Side-chain variants of a minibinder against alkylmercury lyase

The target is alkylmercury lyase from Nocardiaceae: MMHLEILQVPDCPNVQLLEQRIEHVLAEESIDWELRHVIVDDPRSARLAGMTGSPTLLVDGRDPFAEPDQVPNVSCRLYRDSTGEVGGAPTVAALRGAFGMAAPTADVEGDE

The starting design is a minibinder of 71 residues: RENYERIFEAVYRLVERNPEAFIGVPVNLTTSEGSLLFGYTRREGLTLLEARVADPRVREIFERWRRRQQQ

A model of the two together, with the target as the first chain:
């Protein structure tokens, strides 16, 4: 069971986008998962929950997109894709990486 | 190397789709060279509040980009 948390400010418009991408990615897998939302609306709550801008995704309690110098904050968090485009949520490709969906199905003949 | 003008344009376009959501709300973006923090106001539009990136010319690049937006 994978536990997902979306840390967000109230009425964050990018949460729906993040939800849709999570559901899209995980519909392709046979992994059990659950998602809950945590409303964070002040600096102390951001520090306690680990929100480094809204939305922040935690996968089993860890932010897979964390950067070394990020600190908890109440701001709008933007994400870049591999082409440099900016959006309000991680891409589908980034989410696959974050969920550890490396397929062992490569049919390697086994000695490596 | 980052193309900062494309970054500024992308952030600006995102904010302009719903500017009321960003009045008084800092916007942060992490790049391969570090982090950028933006603000948005009705009077000034997009502003660069903080830049912690390796390229020391990023603020100059931002101000040049911003002047072009005012044309």
């Amino acid at each position: 069971m994978m536990h997902l948390e979306i840390l967000q400010v109230p009425d964050c418009p990018n949460v729906q986008l993040l939800e849709q991408r999570i559901e899209h990615v995980l519909a392709e897998e046979s992994i059990d998962w659950e998602l809950r939302h945590v409303i964070v609306d002040d600096p102390r709550s951001a520090r306690l929950a680990g929100m480094t801008g809204s939305p922040t995704l935690l996968v089993d309690g860890r932010d897979p997109f964390a950067e070394p110098d990020q600190v908890p904050n109440v701001s709008c968090r933007l994400y870049r894709d591999s082409t440099g485009e900016v959006g309000g949520a991680p891409t589908v490709a980034a989410l696959r990486g974050a969920f550890g969906m490396a397929a062992p199905t490569a049919d390697v003949e086994g000695d490596e | 190397r980052e193309n900062y003008e494309r970054i500024f344009e992308a952030v600006y376009r995102l904010v302009e789709r719903n500017p009321e959501a960003f009045i008084g709300v800092p916007v942060n973006l992490t790049t391969s060279e570090g982090s950028l923090l933006f603000g948005y106001t009705r009077r000034e539009g997009l502003t660069l509040l903080e830049a912690r990136v390796a390229d020391p010319r990023v603020r100059e690049i931002f101000e040049r980009w911003r002047r072009r937006q005012q044309q």

The site centres on target residues Cys76 to Arg80. The binder's first strand and the loop before it lie along this stretch, with Pro26 and Asn28 making backbone hydrogen bonds to it, while the binder's first helix covers target Leu78, Arg80 and Val86. All structures and outcomes here are computed, so each verdict reflects a predicted interface and not an experiment. Each step mutates the incumbent, the best design so far, and is judged against it.

Step 1 makes Val27Glu in the binder's first strand, and predicted binding is much weaker. Val27 rests against target Leu78, whereas the glutamate variant cannot be placed on the target with confidence. A carboxylate is probably a poor neighbour for that leucine, and the nearby target Asp81 and Glu85 may repel it. The starting design remains the incumbent.

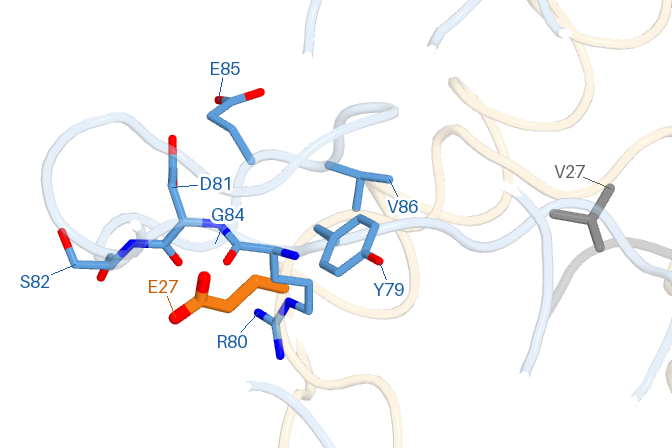
Val27Glu is overlaid on the earlier design's pose near target Arg80, Asp81, Glu85 and Val86, with the old side chain gray, the new one orange and target residues blue. Only one of the repeated predictions is pictured each time, with dashes for its possible hydrogen bonds; a bond that most other predictions lack is treated as absent in the text.

Step 2, Val25Arg in the loop before that strand, is predicted to stabilize the complex. Valine only grazes target Cys76, while arginine lies against Val9, Ser75 and Cys76, and binder Leu14 also gains contact with target Val86. The longer side chain appears to reach surface that valine leaves uncovered. Arg25 is carried forward.

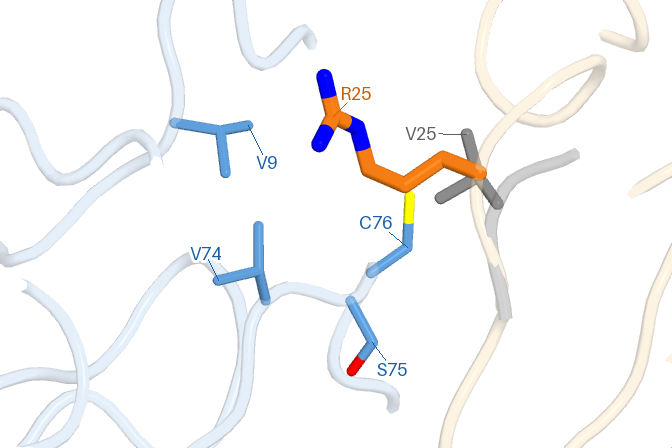
Val25Arg is shown with target Val9, Val74, Ser75 and Cys76.

Step 3 tries Arg25Lys at the same position, and predicted binding is weaker. Lysine keeps the contact with target Cys76 but gives up Val9 and Ser75. Positive charge alone therefore seems insufficient, and arginine's broad, flat guanidinium group may be what suits this surface. Arg25 stays.

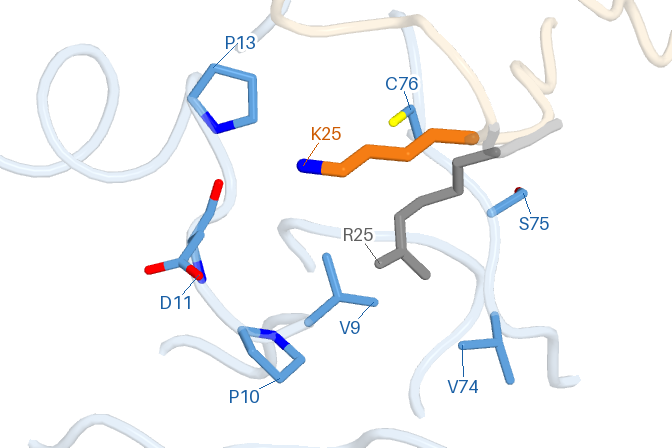
Arg25Lys is shown with target Val9, Asp11, Pro13, Ser75 and Cys76.

Step 4 pairs Asn3His, near the binder's amino terminus, with Ala10Val in its first helix, and the pair is predicted to be very damaging. Asn3 has no consistent contact with the target, Ala10 sits against target Val86, and the variant has no reliable bound arrangement. A branched side chain may crowd Val86, though the two mutations are not tested apart. Neither is kept.

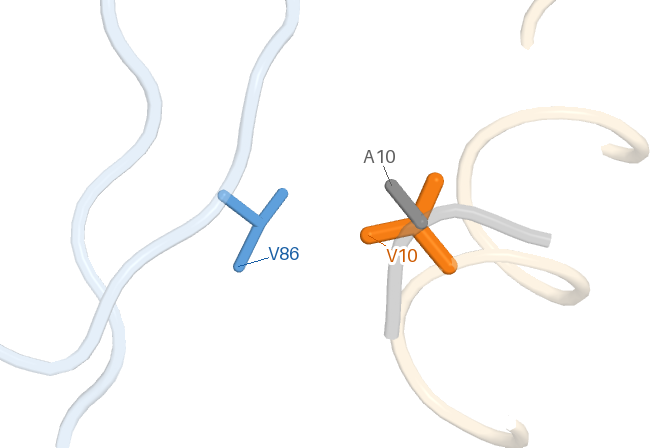
Ala10Val is shown beside target Val86.

Step 5 combines Arg25Val in the loop with Thr30Lys in the strand, which is predicted to destabilize the complex severely. In the incumbent, Arg25 covers target Val9, Ser75 and Cys76, and Thr30 touches target Glu67. The variant's placement is too uncertain to read contacts from. Returning to valine undoes the gain of step 2, but the starting design forms a modelled interface with that valine, so Lys30 probably adds harm despite the acidic residue nearby. Both mutations are dropped.

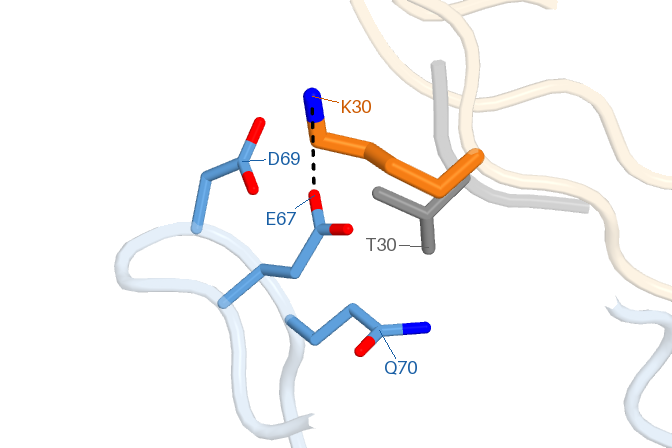
Thr30Lys is shown with target Glu67, Asp69 and Gln70.

With Pro26Gln in the binder's loop, step 6 gives weaker predicted binding. The backbone hydrogen bond to target Cys76 survives, and binder Asn28 even gains a hydrogen bond to target Ser75, so the contacts do not explain the loss. Proline's ring may hold the loop in a shape ready for backbone pairing. The incumbent keeps Pro26.

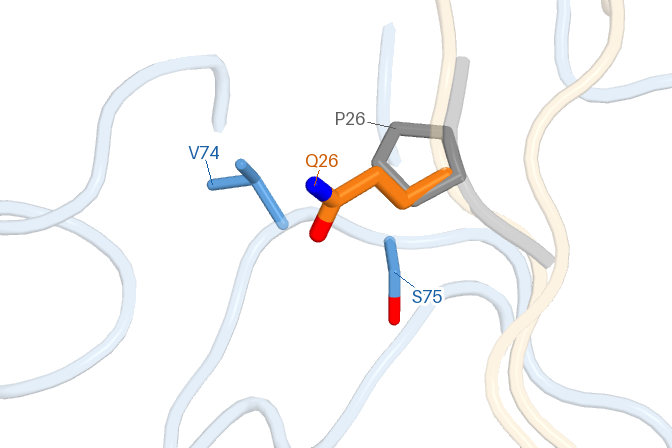
Pro26Gln is shown with target Val74 and Ser75.

Step 7, Leu14Ile in the first helix, is predicted to be tolerated, with essentially no change. Both isomers touch target Leu78, Val86 and Gly87, which suggests that this patch accepts an aliphatic side chain of this size with either branching pattern. Leu14 is retained.

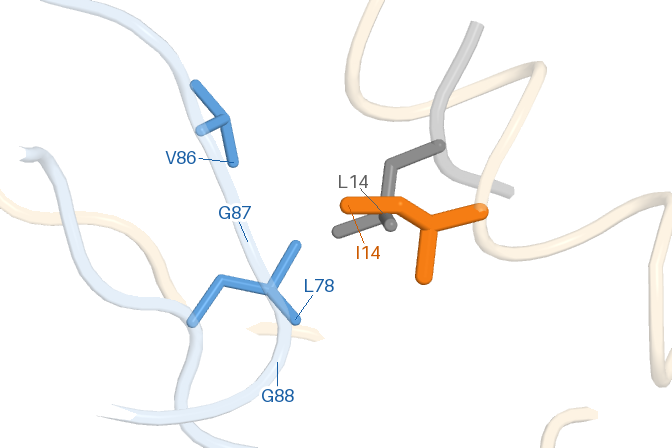
Leu14Ile is shown with target Leu78, Val86, Gly87 and Gly88.

Step 8 puts Leu29Arg into the strand, and predicted binding is far weaker. Leucine nestles against target Leu78 and Arg80, and with arginine no dependable complex emerges. The likely difficulty is a positive charge pushed between a hydrophobic side chain and another arginine. The mutation is discarded.

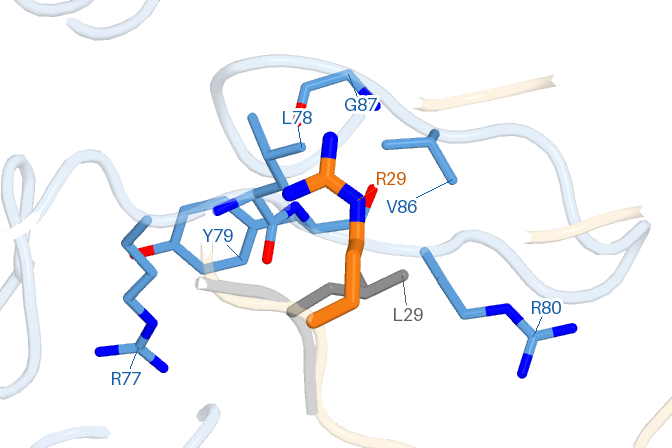
Leu29Arg is overlaid on the earlier design's pose near target Leu78, Tyr79, Arg80 and Val86.

Step 9 joins Phe22Tyr in the loop with Thr30Gln in the strand, and predicted binding is far stronger. Tyrosine preserves the ring's contacts with target Cys76 and Leu78 and adds a hydrogen bond to target Asn14. Glutamine touches target Glu67, as threonine does. The new hydrogen bond is a plausible source of the gain, but the credit belongs to the pair, and both mutations enter the incumbent.

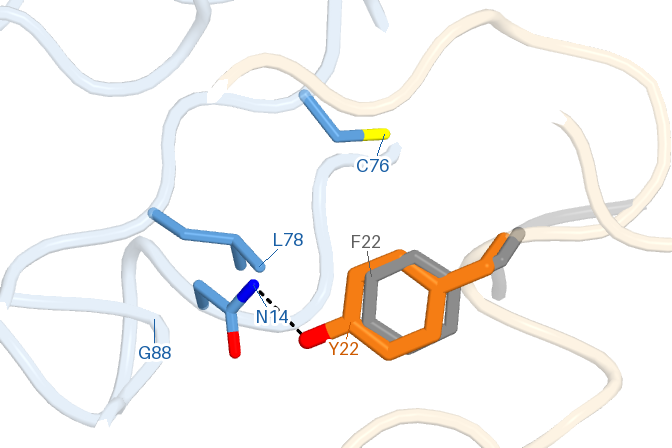
Phe22Tyr is shown with target Asn14, Cys76, Leu78 and Gly88.

In step 10, the strand mutation Leu29Ser is predicted to be highly damaging. Leucine here spans target Leu78, Arg80 and Val86, while serine scarcely reaches Leu78. Binder Glu2 loses its salt bridge to target Arg80, and binder Arg25 leaves target Val9 and Ser75 for Pro13 and the backbone of Asp11. Taken with step 8, this suggests that position 29 needs hydrophobic bulk, which neither a small polar residue nor a long charged one supplies. Leu29 stays.

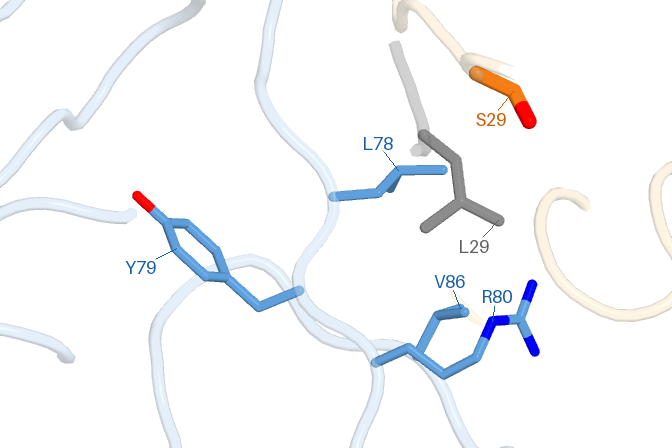
Leu29Ser is shown with target Leu78, Tyr79, Arg80 and Val86.

Step 11 makes Arg25Glu in the loop and is predicted to destabilize the complex greatly. Arginine's contacts with target Val9, Ser75 and Cys76 shrink to a glancing touch on Cys76. Glutamate's shorter reach probably matters, and its charge may be unwelcome near target Asp11 and Asp41. The incumbent is unchanged.

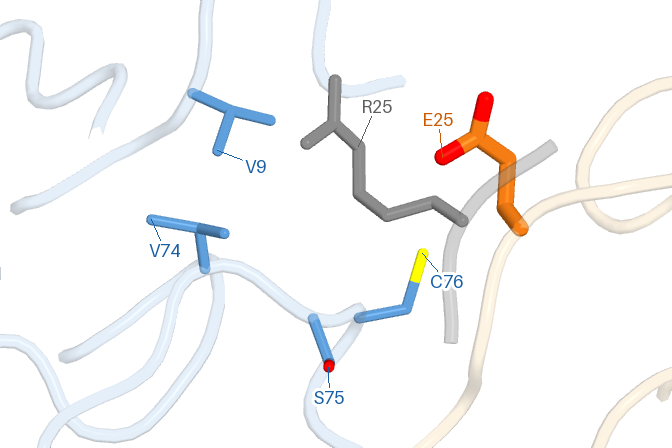
Arg25Glu is shown with target Val9, Val74, Ser75 and Cys76.

Step 12 introduces Ile7Phe in the first helix, and predicted binding is much weaker. Either side chain lies against target Arg80, so the local contact offers little explanation. Elsewhere, binder Arg6 gains a hydrogen bond to the backbone of target Thr83, while binder Arg25 loses target Val9 and Ser75. The larger ring may shift the binder enough to disturb the loop. Ile7 is kept.

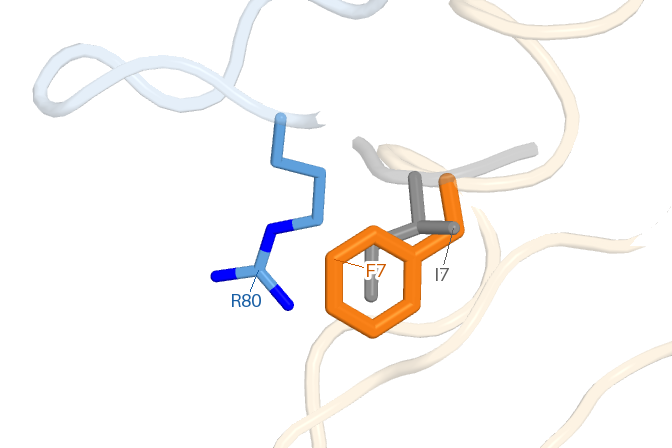
Ile7Phe is shown beside target Arg80.

Arg13Lys, in the same helix, leaves predicted binding about the same in step 13. Arginine forms a salt bridge with target Glu85, whereas lysine makes no lasting target contact. That bridge seems to contribute little, as is common for ion pairs exposed to water. The incumbent retains Arg13.

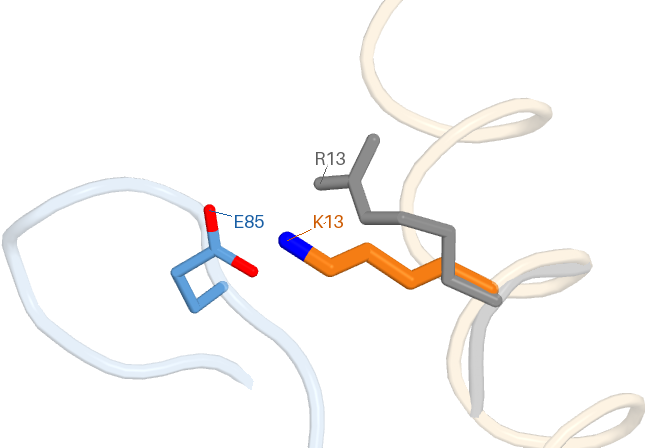
Arg13Lys is shown beside target Glu85.

Step 14, Tyr22Ile in the loop, is predicted to be very damaging. Isoleucine still touches target Cys76 but loses both Leu78 and the hydrogen bond to Asn14, and binder Arg25 slips off target Ser75. The position appears to need tyrosine's reach, although removing ring and hydroxyl together cannot show which matters more. Tyr22 stays.

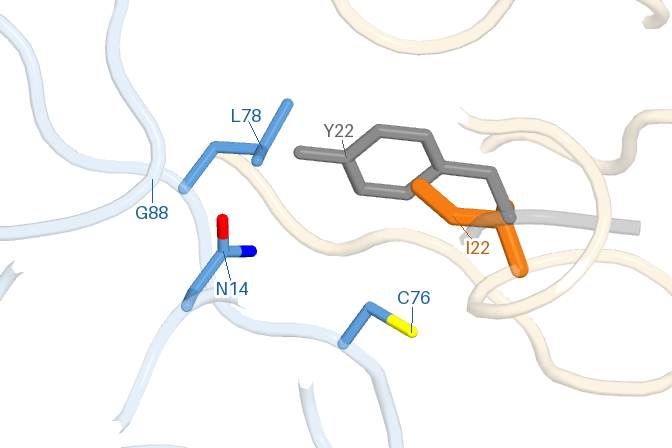
Tyr22Ile is shown with target Asn14, Cys76, Leu78 and Gly88.

Step 15 combines Ala10Lys in the helix with Asn28Gln in the strand, and predicted binding is far weaker. Lysine keeps target Val86 and adds contact with Gly84 and a salt bridge to Glu85. Glutamine keeps the backbone hydrogen bonds to target Cys76 and Leu78 and adds a hydrogen bond to Asn73. Binder Arg25, however, trades target Val9 and Ser75 for the backbone of Asp11. The longer side chains may win local contacts at the cost of overall fit, though neither can be blamed alone. Both are dropped.

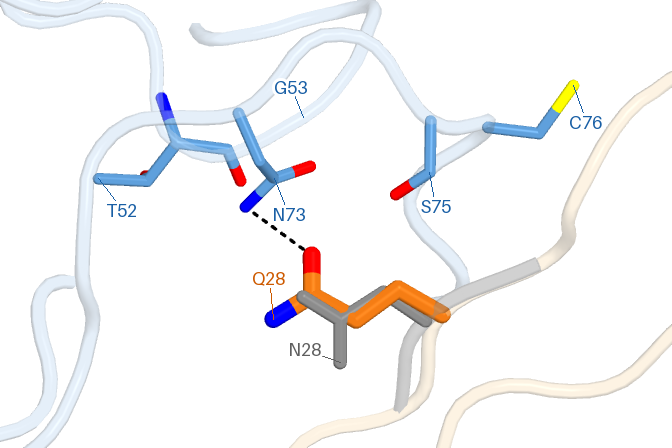
Asn28Gln is shown with target Thr52, Gly53, Asn73, Ser75 and Cys76.

Step 16 places Val27Lys in the strand and is predicted to be advantageous. Lysine holds valine's contact with target Leu78 and also reaches Cys76, which binder Arg25 ceases to touch. Its methylene chain can probably serve as a hydrophobic surface while the amine stays in water. The contrast with glutamate in step 1 may reflect length or charge, though Lys27 shows no salt bridge. The mutation is carried forward.

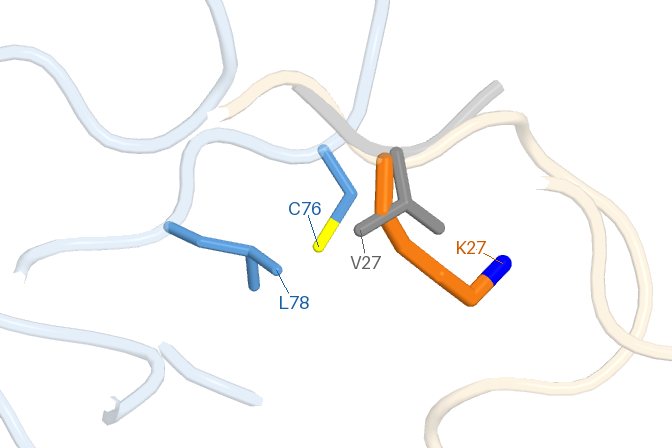
Val27Lys is shown with target Cys76 and Leu78.

The best design overall carries Phe22Tyr, Val25Arg, Val27Lys and Thr30Gln. Its interface is modelled with confidence, and its predicted binding is far stronger than that of the starting design. Its sequence is: RENYERIFEAVYRLVERNPEAYIGRPKNLQTSEGSLLFGYTRREGLTLLEARVADPRVREIFERWRRRQQQ

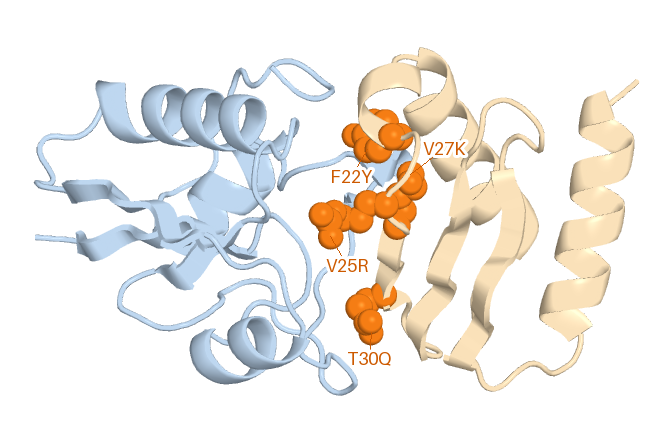
The whole final complex is shown with the target pale blue, the binder pale orange and the side chains that differ from the start as orange spheres.

For this target, the predictions favor a binder that pairs its backbone with target Cys76 and Leu78 through positions 26 and 28, with proline preferred to glutamine at 26. Beside that pairing they favor closely fitted hydrophobic cover of target Leu78, Arg80 and Val86, supplied by binder Ile7, Ala10, Val11, Leu29 and either leucine or isoleucine at 14. Position 27 does best with lysine, whose long chain touches both target Cys76 and Leu78.

In the binder's loop, the predictions favor tyrosine at 22, hydrogen bonded to target Asn14, and arginine at 25. In the final model that arginine lies on target Val9 and Ser75, forms a salt bridge with Asp41 and hydrogen bonds to the backbone of Val74. Binder Gln30 sits against target Glu67 and Gln70, but its benefit is seen only together with Tyr22. Position 13 accepts arginine or lysine.

The predictions argue against glutamate at binder positions 25 and 27, lysine or valine in place of Arg25, polar or charged replacements for Leu29, an aromatic ring at 7 and a shorter aliphatic residue at 22. Larger residues at 10, glutamine at 28 and lysine at 30 are also suspect, on the evidence of paired mutations only. Extra polar contacts are no assurance of stronger predicted binding, particularly when binder Arg25 leaves target Val9 and Ser75 as they form.